The target is preprotein translocase subunit SecA from Bacillaceae, possibly a single domain of it.

Target sequence: MVVTHFVELGNRAIVLSQLRNQLPSVNEQVKIKGRKGKVVNVYTLDGSIHHVEVEFEQVLKPSFSALENKKKKR

Starting minibinder sequence: SMKNAFLNLIKNMVKSPEFKKEAPDYFKDEEDMEEFAEDILDLFFREMAKKGESPSISSLISFVESLYKKHGADNLYFLLKVLRRLQ

Backbone model:
């Protein structure tokens, strides 16, 4: 089992640390503390600590969602 | 088996109102949590067999405490909280 630090793309903040048997793959979908994201990079810093960079989905503001149902057909 | 009994205790506690809202912070789904718990239990029972010691919830807590002290991983801390509630 290896220690994996999940870091947020762009700010490199560690958002989660896990003890795991396998490292995630690039492009793997992940969910961390309720946030959905995608693995964009995996690298090892000291030969024993692994970093997984995650690009998280932005939470879209509900700006146009109220209009979408008008055009729907059964 | 005793491993399966410990796993079921952990699974049931994680489903309780106390932990079920927190578990998604660490695991994609129930299967992900179960795999983690089973992997830790595999290590624990191997260690107990090596030492000739009897497995118990108390010795499992001590084992996970030592892993957490060494690694500091968030899923270990979550598991430790669950195990302490079983005591």
């Amino acid at each position: 089992m290896v220690v994996t630090h999940f870091v947020e793309l762009g700010n490199r903040a560690i958002v989660l640390s896990q003890l795991r048997n396998q490292l995630p793959s690039v492009n793997e979908q992940v969910k961390i503390k309720g946030r959905k994201g995608k693995v964009v990079n995996v690298y090892t810093l000291d030969g024993s600590i692994h970093h997984v960079e995650v690009e998280f989905e932005q939470v879209l503001k509900p700006s146009f969602s109220a209009l979408e149902n008008k055009k729907k057909k059964r | 088996s005793m491993k399966n009994a410990f796993l079921n205790l952990i699974k049931n506690m994680v489903k309780s109102p106390e932990f079920k809202k927190e578990a998604p912070d660490y695991f994609k789904d129930e299967e992900d949590m179960e795999e983690f718990a089973e992997d830790i239990l595999d290590l624990f029972f191997r260690e107990m067999a090596k030492k000739g010691e009897s497995p118990s919830i108390s010795s499992l807590i001590s084992f996970v405490e030592s892993l957490y002290k060494k690694h500091g991983a968030d899923n270990l801390y979550f598991l430790l909280k669950v195990l302490r509630r079983l005591q």

All structures and binding outcomes here are computational predictions, and none has been measured.

## Mutant 1

What does N75W, in the binder's fifth helix, do to the starting design?

Result: The mutant is less likely to bind, by the model, and the edit is dropped. Binder N75 rests against target Q18 and hydrogen-bonds to the backbone of L19. The mutant cannot be placed reliably on the target, perhaps because tryptophan is too bulky to replace that small amide.

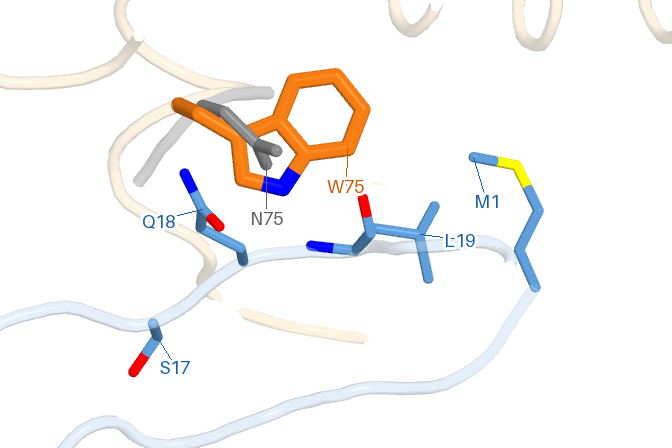
N75W is laid onto the earlier pose, with the old side chain gray, the new one orange and target M1, S17, Q18 and L19 blue. Throughout, dashed lines are the polar contacts of just the one model drawn; some don't hold up in repeat predictions, and the text doesn't count them.

## Mutant 2

How does D39S, in the binder's third helix, compare with the starting design?

Result: Predicted binding is about the same, so D39 stays. Serine, like aspartate, touches target M1 and hydrogen-bonds to N21, which suggests that a small hydroxyl can do this job without a charge.

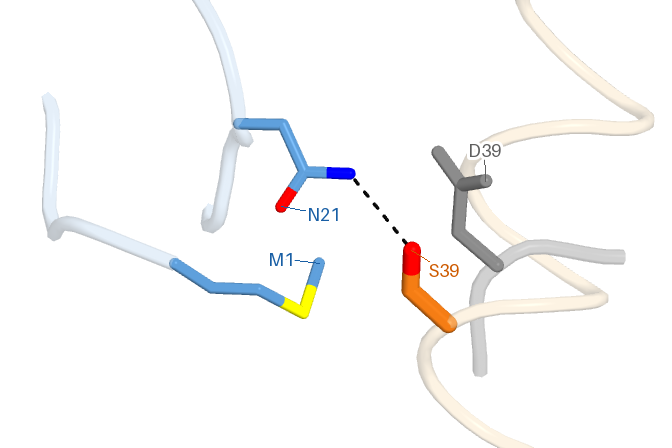
D39S is shown with target M1 and N21.

## Mutant 3

What happens when K28E reverses a charge in a binder loop?

Result: The modelled interaction gets much stronger, and this mutant becomes the running best. Binder K28 forms a salt bridge with the target's own E28, whereas the new glutamate lies against target K31 and hydrogen-bonds to its backbone. Elsewhere, binder D74 gains hydrogen bonds to target S17, while binder Y26 loses its packing against target L16. An acid may suit the neighbourhood of the positive K31 and let the binder settle more favorably.

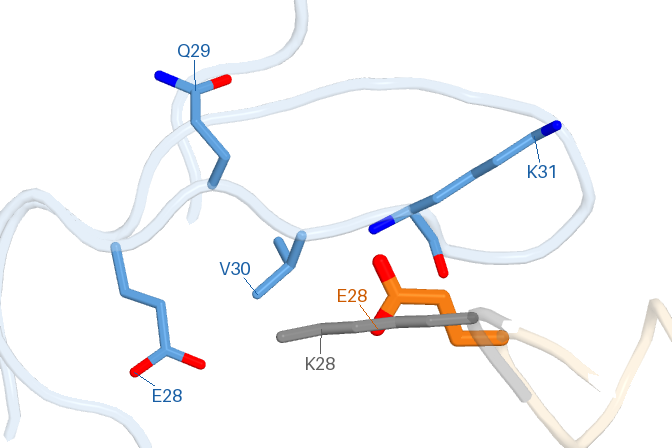
K28E is shown with target E28, Q29, V30 and K31.

## Mutant 4

With K28E carried forward, how does D74Y in the binder's fifth helix fare?

Result: It underperforms badly in silico and is discarded. Binder D74 sits against target L16 and S17, hydrogen-bonding to S17 through both backbone and side chain. The tyrosine mutant has no dependable bound arrangement, probably because a large ring cannot fit this close polar network.

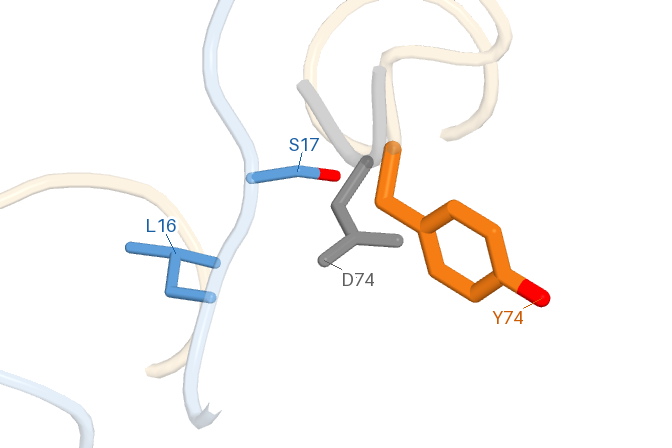
D74Y is overlaid on the earlier pose beside target L16 and S17.

## Mutant 5

Does L43S, in the binder's third helix, change the prediction?

Result: The mutant is about as likely to bind as the running best, by the model, and L43 stays. Leucine packs against target M1, which serine hardly reaches, and binder E28 loses its hydrogen bond to target K31. This particular hydrophobic contact appears to be dispensable.

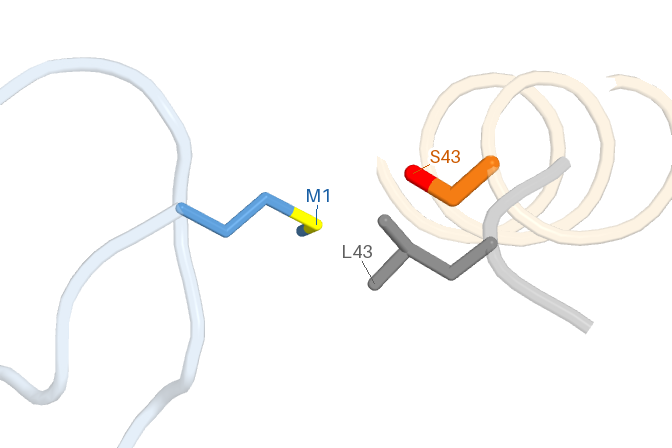
L43S is shown with target M1.

## Mutant 6

What comes of lengthening a binder acid with D74E?

Result: The edit is predicted to impair binding and is not kept. Glutamate preserves the hydrogen bonds to target S17 and adds a salt bridge to K33, but no longer packs against S17. Binder E28 also loses its hydrogen bond to target K31. The new charge pair apparently does not make up for the longer side chain's fit.

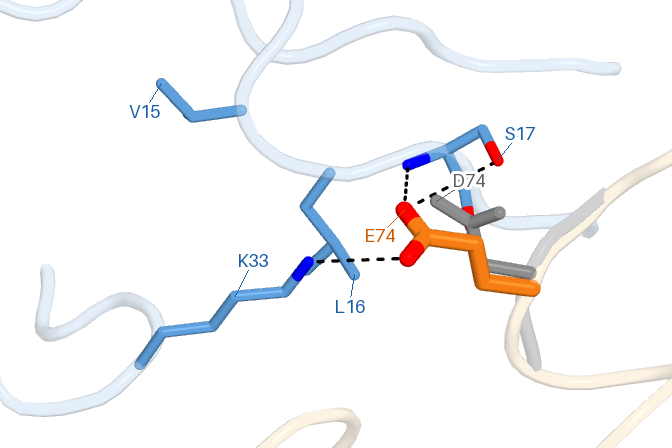
D74E is shown with target V15, L16, S17 and K33.

## Mutant 7

How does the design respond to D25F in its second helix?

Result: The modelled interaction gets much weaker, so the running best stands. Binder D25 only grazes target L16 and K33. Phenylalanine packs against K33, but binder E28 loses its packing against target K31. The ring may make its own contact at the expense of the nearby loop.

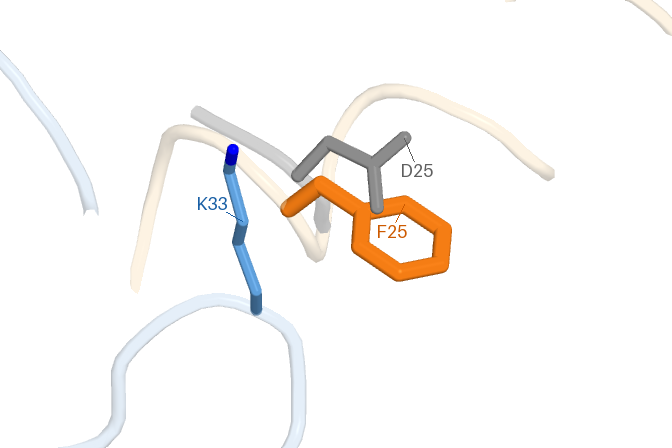
D25F is shown with target K33.

## Mutant 8

What about D25N at the same binder position?

Result: This mutant outperforms the running best in silico and replaces it, carrying K28E+D25N. Asparagine brushes target L16 and K33 just as lightly as aspartate, and binder E28 loses its hydrogen bond to target K31. The contacts do not explain the gain.

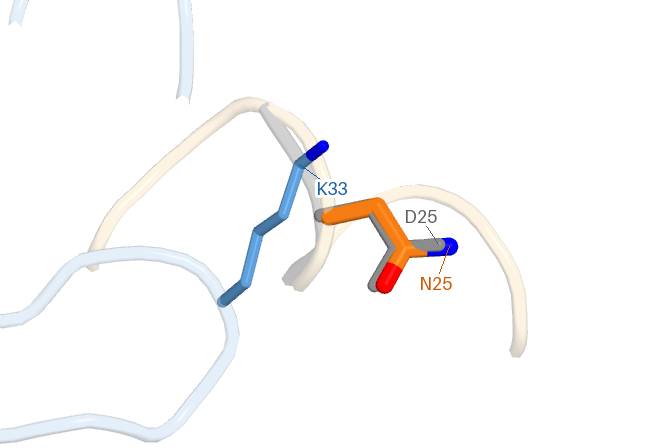
D25N is shown with target K33.

## Mutant 9

What is the effect of P24E, next door in the binder's second helix?

Result: By the model, the mutant is far less likely to bind, and P24 is retained. Proline only skims target K33 and G34, yet the glutamate mutant yields no trustworthy complex. Proline restricts the backbone, so its role may be to shape this part of the binder.

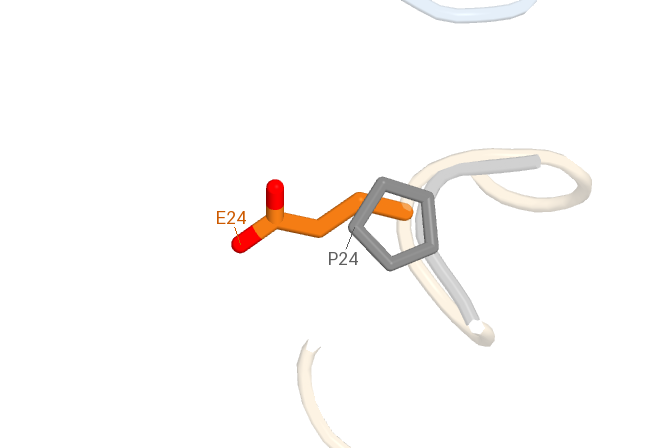
P24E is shown with no target residue near enough to draw.

## Mutant 10

What happens when E28A shortens the side chain in the binder's loop?

Result: The edit is predicted to impair binding greatly and is dropped. Binder E28 lies along target K31, which alanine scarcely touches. Losing both reach and negative charge beside that lysine is a plausible cause.

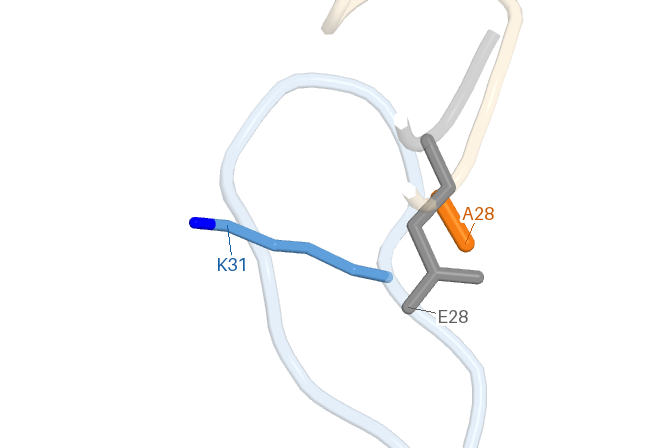
E28A is shown with target K31.

## Mutant 11

How does D74E fare now that the binder also carries D25N?

Result: It underperforms the running best by a wide margin in silico, so D74 stays. Here glutamate keeps the packing against target L16 and S17 and the hydrogen bonds to S17, and again adds a salt bridge to K33. These contacts do not account for the loss, but both backgrounds favor the shorter acid.

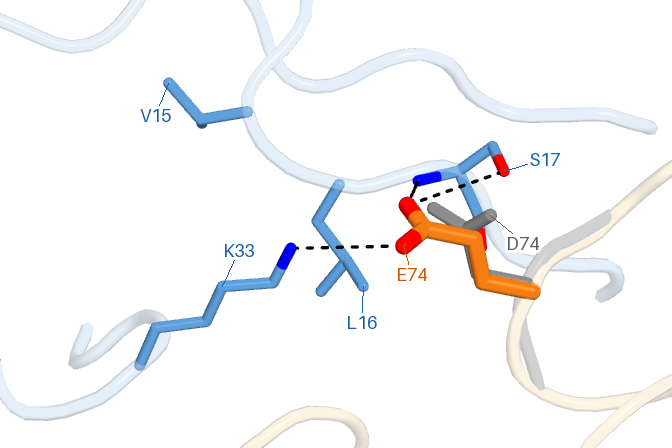
D74E is shown with target V15, L16, S17 and K33.

## Mutant 12

Does removing a hydroxyl with Y26F, in the binder's second helix, matter?

Result: The modelled interaction is essentially unchanged, and Y26 remains. Both residues make the same hydrogen bond to target Q18 through their backbone, which may be why the hydroxyl is expendable.

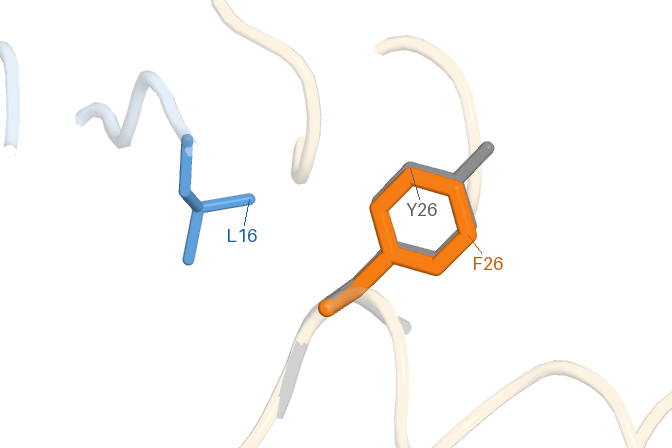
Y26F is shown with target L16.

## Mutant 13

What does swapping one acid for another with E28D do in the binder's loop?

Result: The mutant is much less likely to bind, by the model, and is set aside. Where glutamate gives a contact with target K31, aspartate leaves the binder's placement uncertain. Together with E28A, this suggests that length matters here and negative charge alone is not enough.

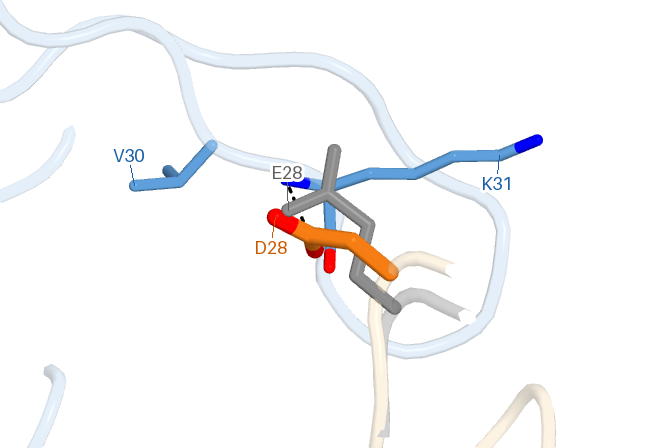
E28D is shown with target V30 and K31.

## Mutant 14

How does H71M, in the binder's fourth helix, compare with the running best?

Result: The modelled interaction gets far weaker, and H71 is kept. Both side chains sit against target V3 and L19, so the contacts leave the loss unexplained. Histidine's flat, partly polar ring may fit in a way that flexible methionine cannot.

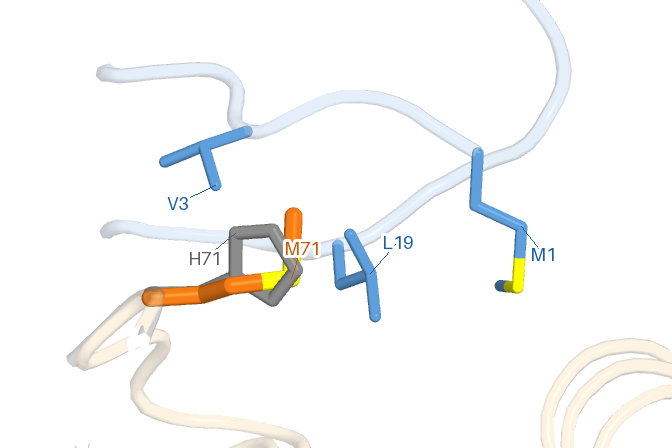
H71M is shown with target M1, V3 and L19.

## Mutant 15

What follows from D32Y in the binder's third helix?

Result: The edit is predicted to impair binding severely and is not carried forward. Binder D32 just reaches target Q18, and tyrosine adds only glancing contacts with L19 and R20. Meanwhile binder E28 loses its packing against target K31, and binder D74 loses some of its hydrogen bonding to target S17. The ring may nudge the binder away from those anchors.

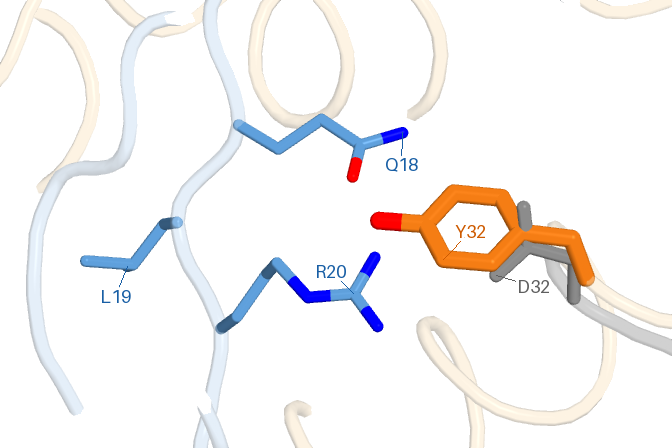
D32Y is shown with target Q18, L19 and R20.

## Mutant 16

What happens when F36W enlarges a ring in the binder's third helix?

Result: In silico, the mutant falls far short of the running best, so F36 stays. Phenylalanine packs against target M1 and L19, while tryptophan lies against R20 and hydrogen-bonds to the L19 backbone. Binder N25 and Y26 gain packing against target K33 and L16 respectively, and binder D32 gains a salt bridge to target R20, but binder E28 slips off target K31. The new contacts seem a poor trade for the original packing.

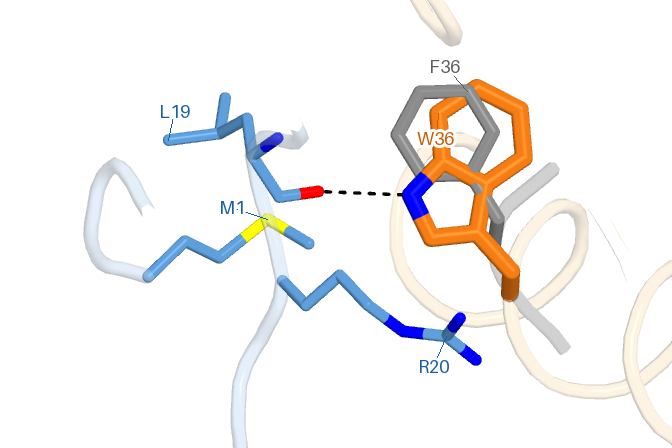
F36W is shown with target M1, L19 and R20.

## Mutant 17

What is the effect of turning a binder acid into an amide with D39N?

Result: The modelled interaction gets weaker, and the edit is dropped. Asparagine keeps the contact with target M1 and the hydrogen bond to N21, so the contacts offer no reason. Lost charge alone is a doubtful explanation, since neutral serine is tolerated in the starting design.

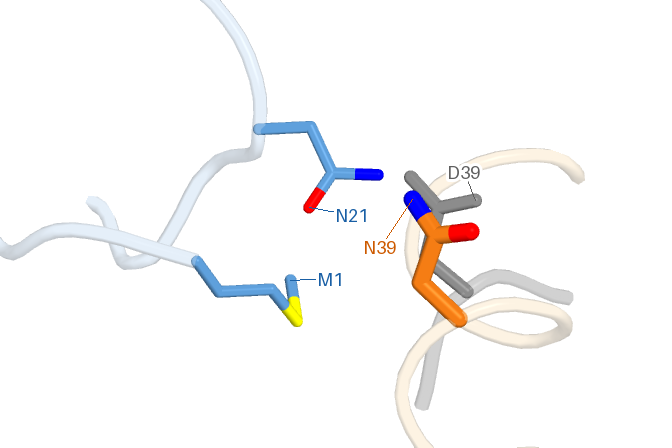
D39N is shown with target M1 and N21.

## Mutant 18

How does D32E, in the binder's third helix, fare?

Result: The edit is predicted to improve binding, and the mutant becomes the running best. Aspartate makes only faint contact with target Q18, whereas glutamate hydrogen-bonds to it. The extra methylene probably brings the acid within reach of the amide without the bulk of tyrosine.

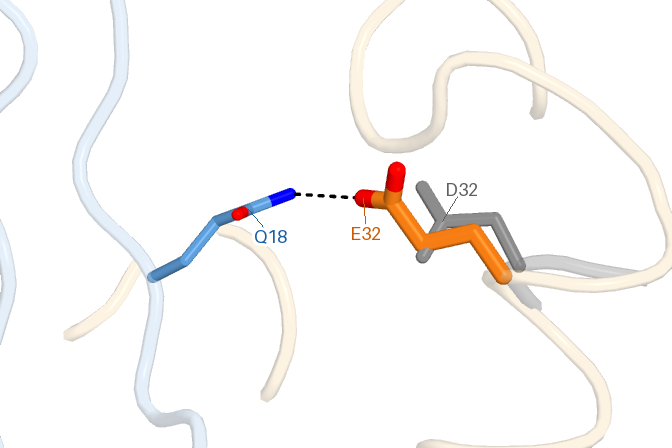
D32E is shown with target Q18.

## What does this target want from a binder?

The best design overall is D25N+K28E+D32E. By the model, it is far more likely to bind than the starting design, and its interface is predicted with confidence.

Final sequence: SMKNAFLNLIKNMVKSPEFKKEAPNYFEDEEEMEEFAEDILDLFFREMAKKGESPSISSLISFVESLYKKHGADNLYFLLKVLRRLQ

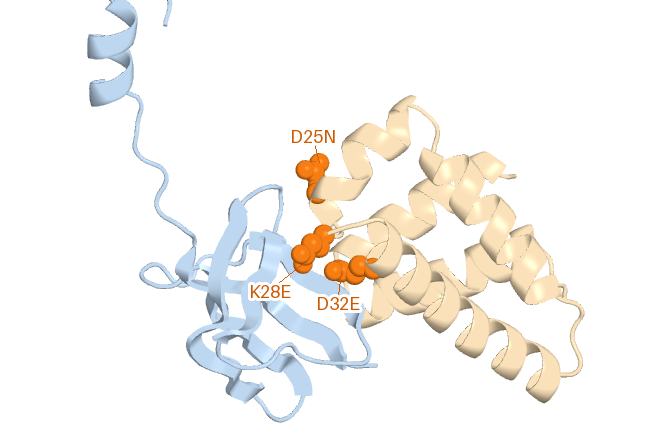
The whole final complex is shown with the target pale blue, the binder pale orange and the side chains changed by D25N+K28E+D32E as orange spheres.

The predictions favor a binder that covers target M1, V3 and L19 with closely fitting side chains, here F36, I40, H71, A73 and L76. Phenylalanine is preferred to tryptophan at binder position 36, and histidine to methionine at 71, while the other three are untested.

Around that patch, they favor polar side chains of a particular length. On the binder, these are a short aspartate at 74 for target S17, asparagine at 75 for the target L19 backbone, and longer glutamates at 28 and 32 for target K31 and Q18. Binder position 39 reaches target N21 with aspartate or serine, but fares worse with asparagine. At the binder's edge, proline at 24 and asparagine at 25 are preferred, while L43S and Y26F make little difference.

The predictions argue against introducing large rings at binder positions 25, 32, 74 and 75, shortening E28 or lengthening D74. They also caution against judging an edit by its new contacts: D74E and F36W each bring a salt bridge yet weaken predicted binding, while K28E gives one up and greatly strengthens the modelled interaction.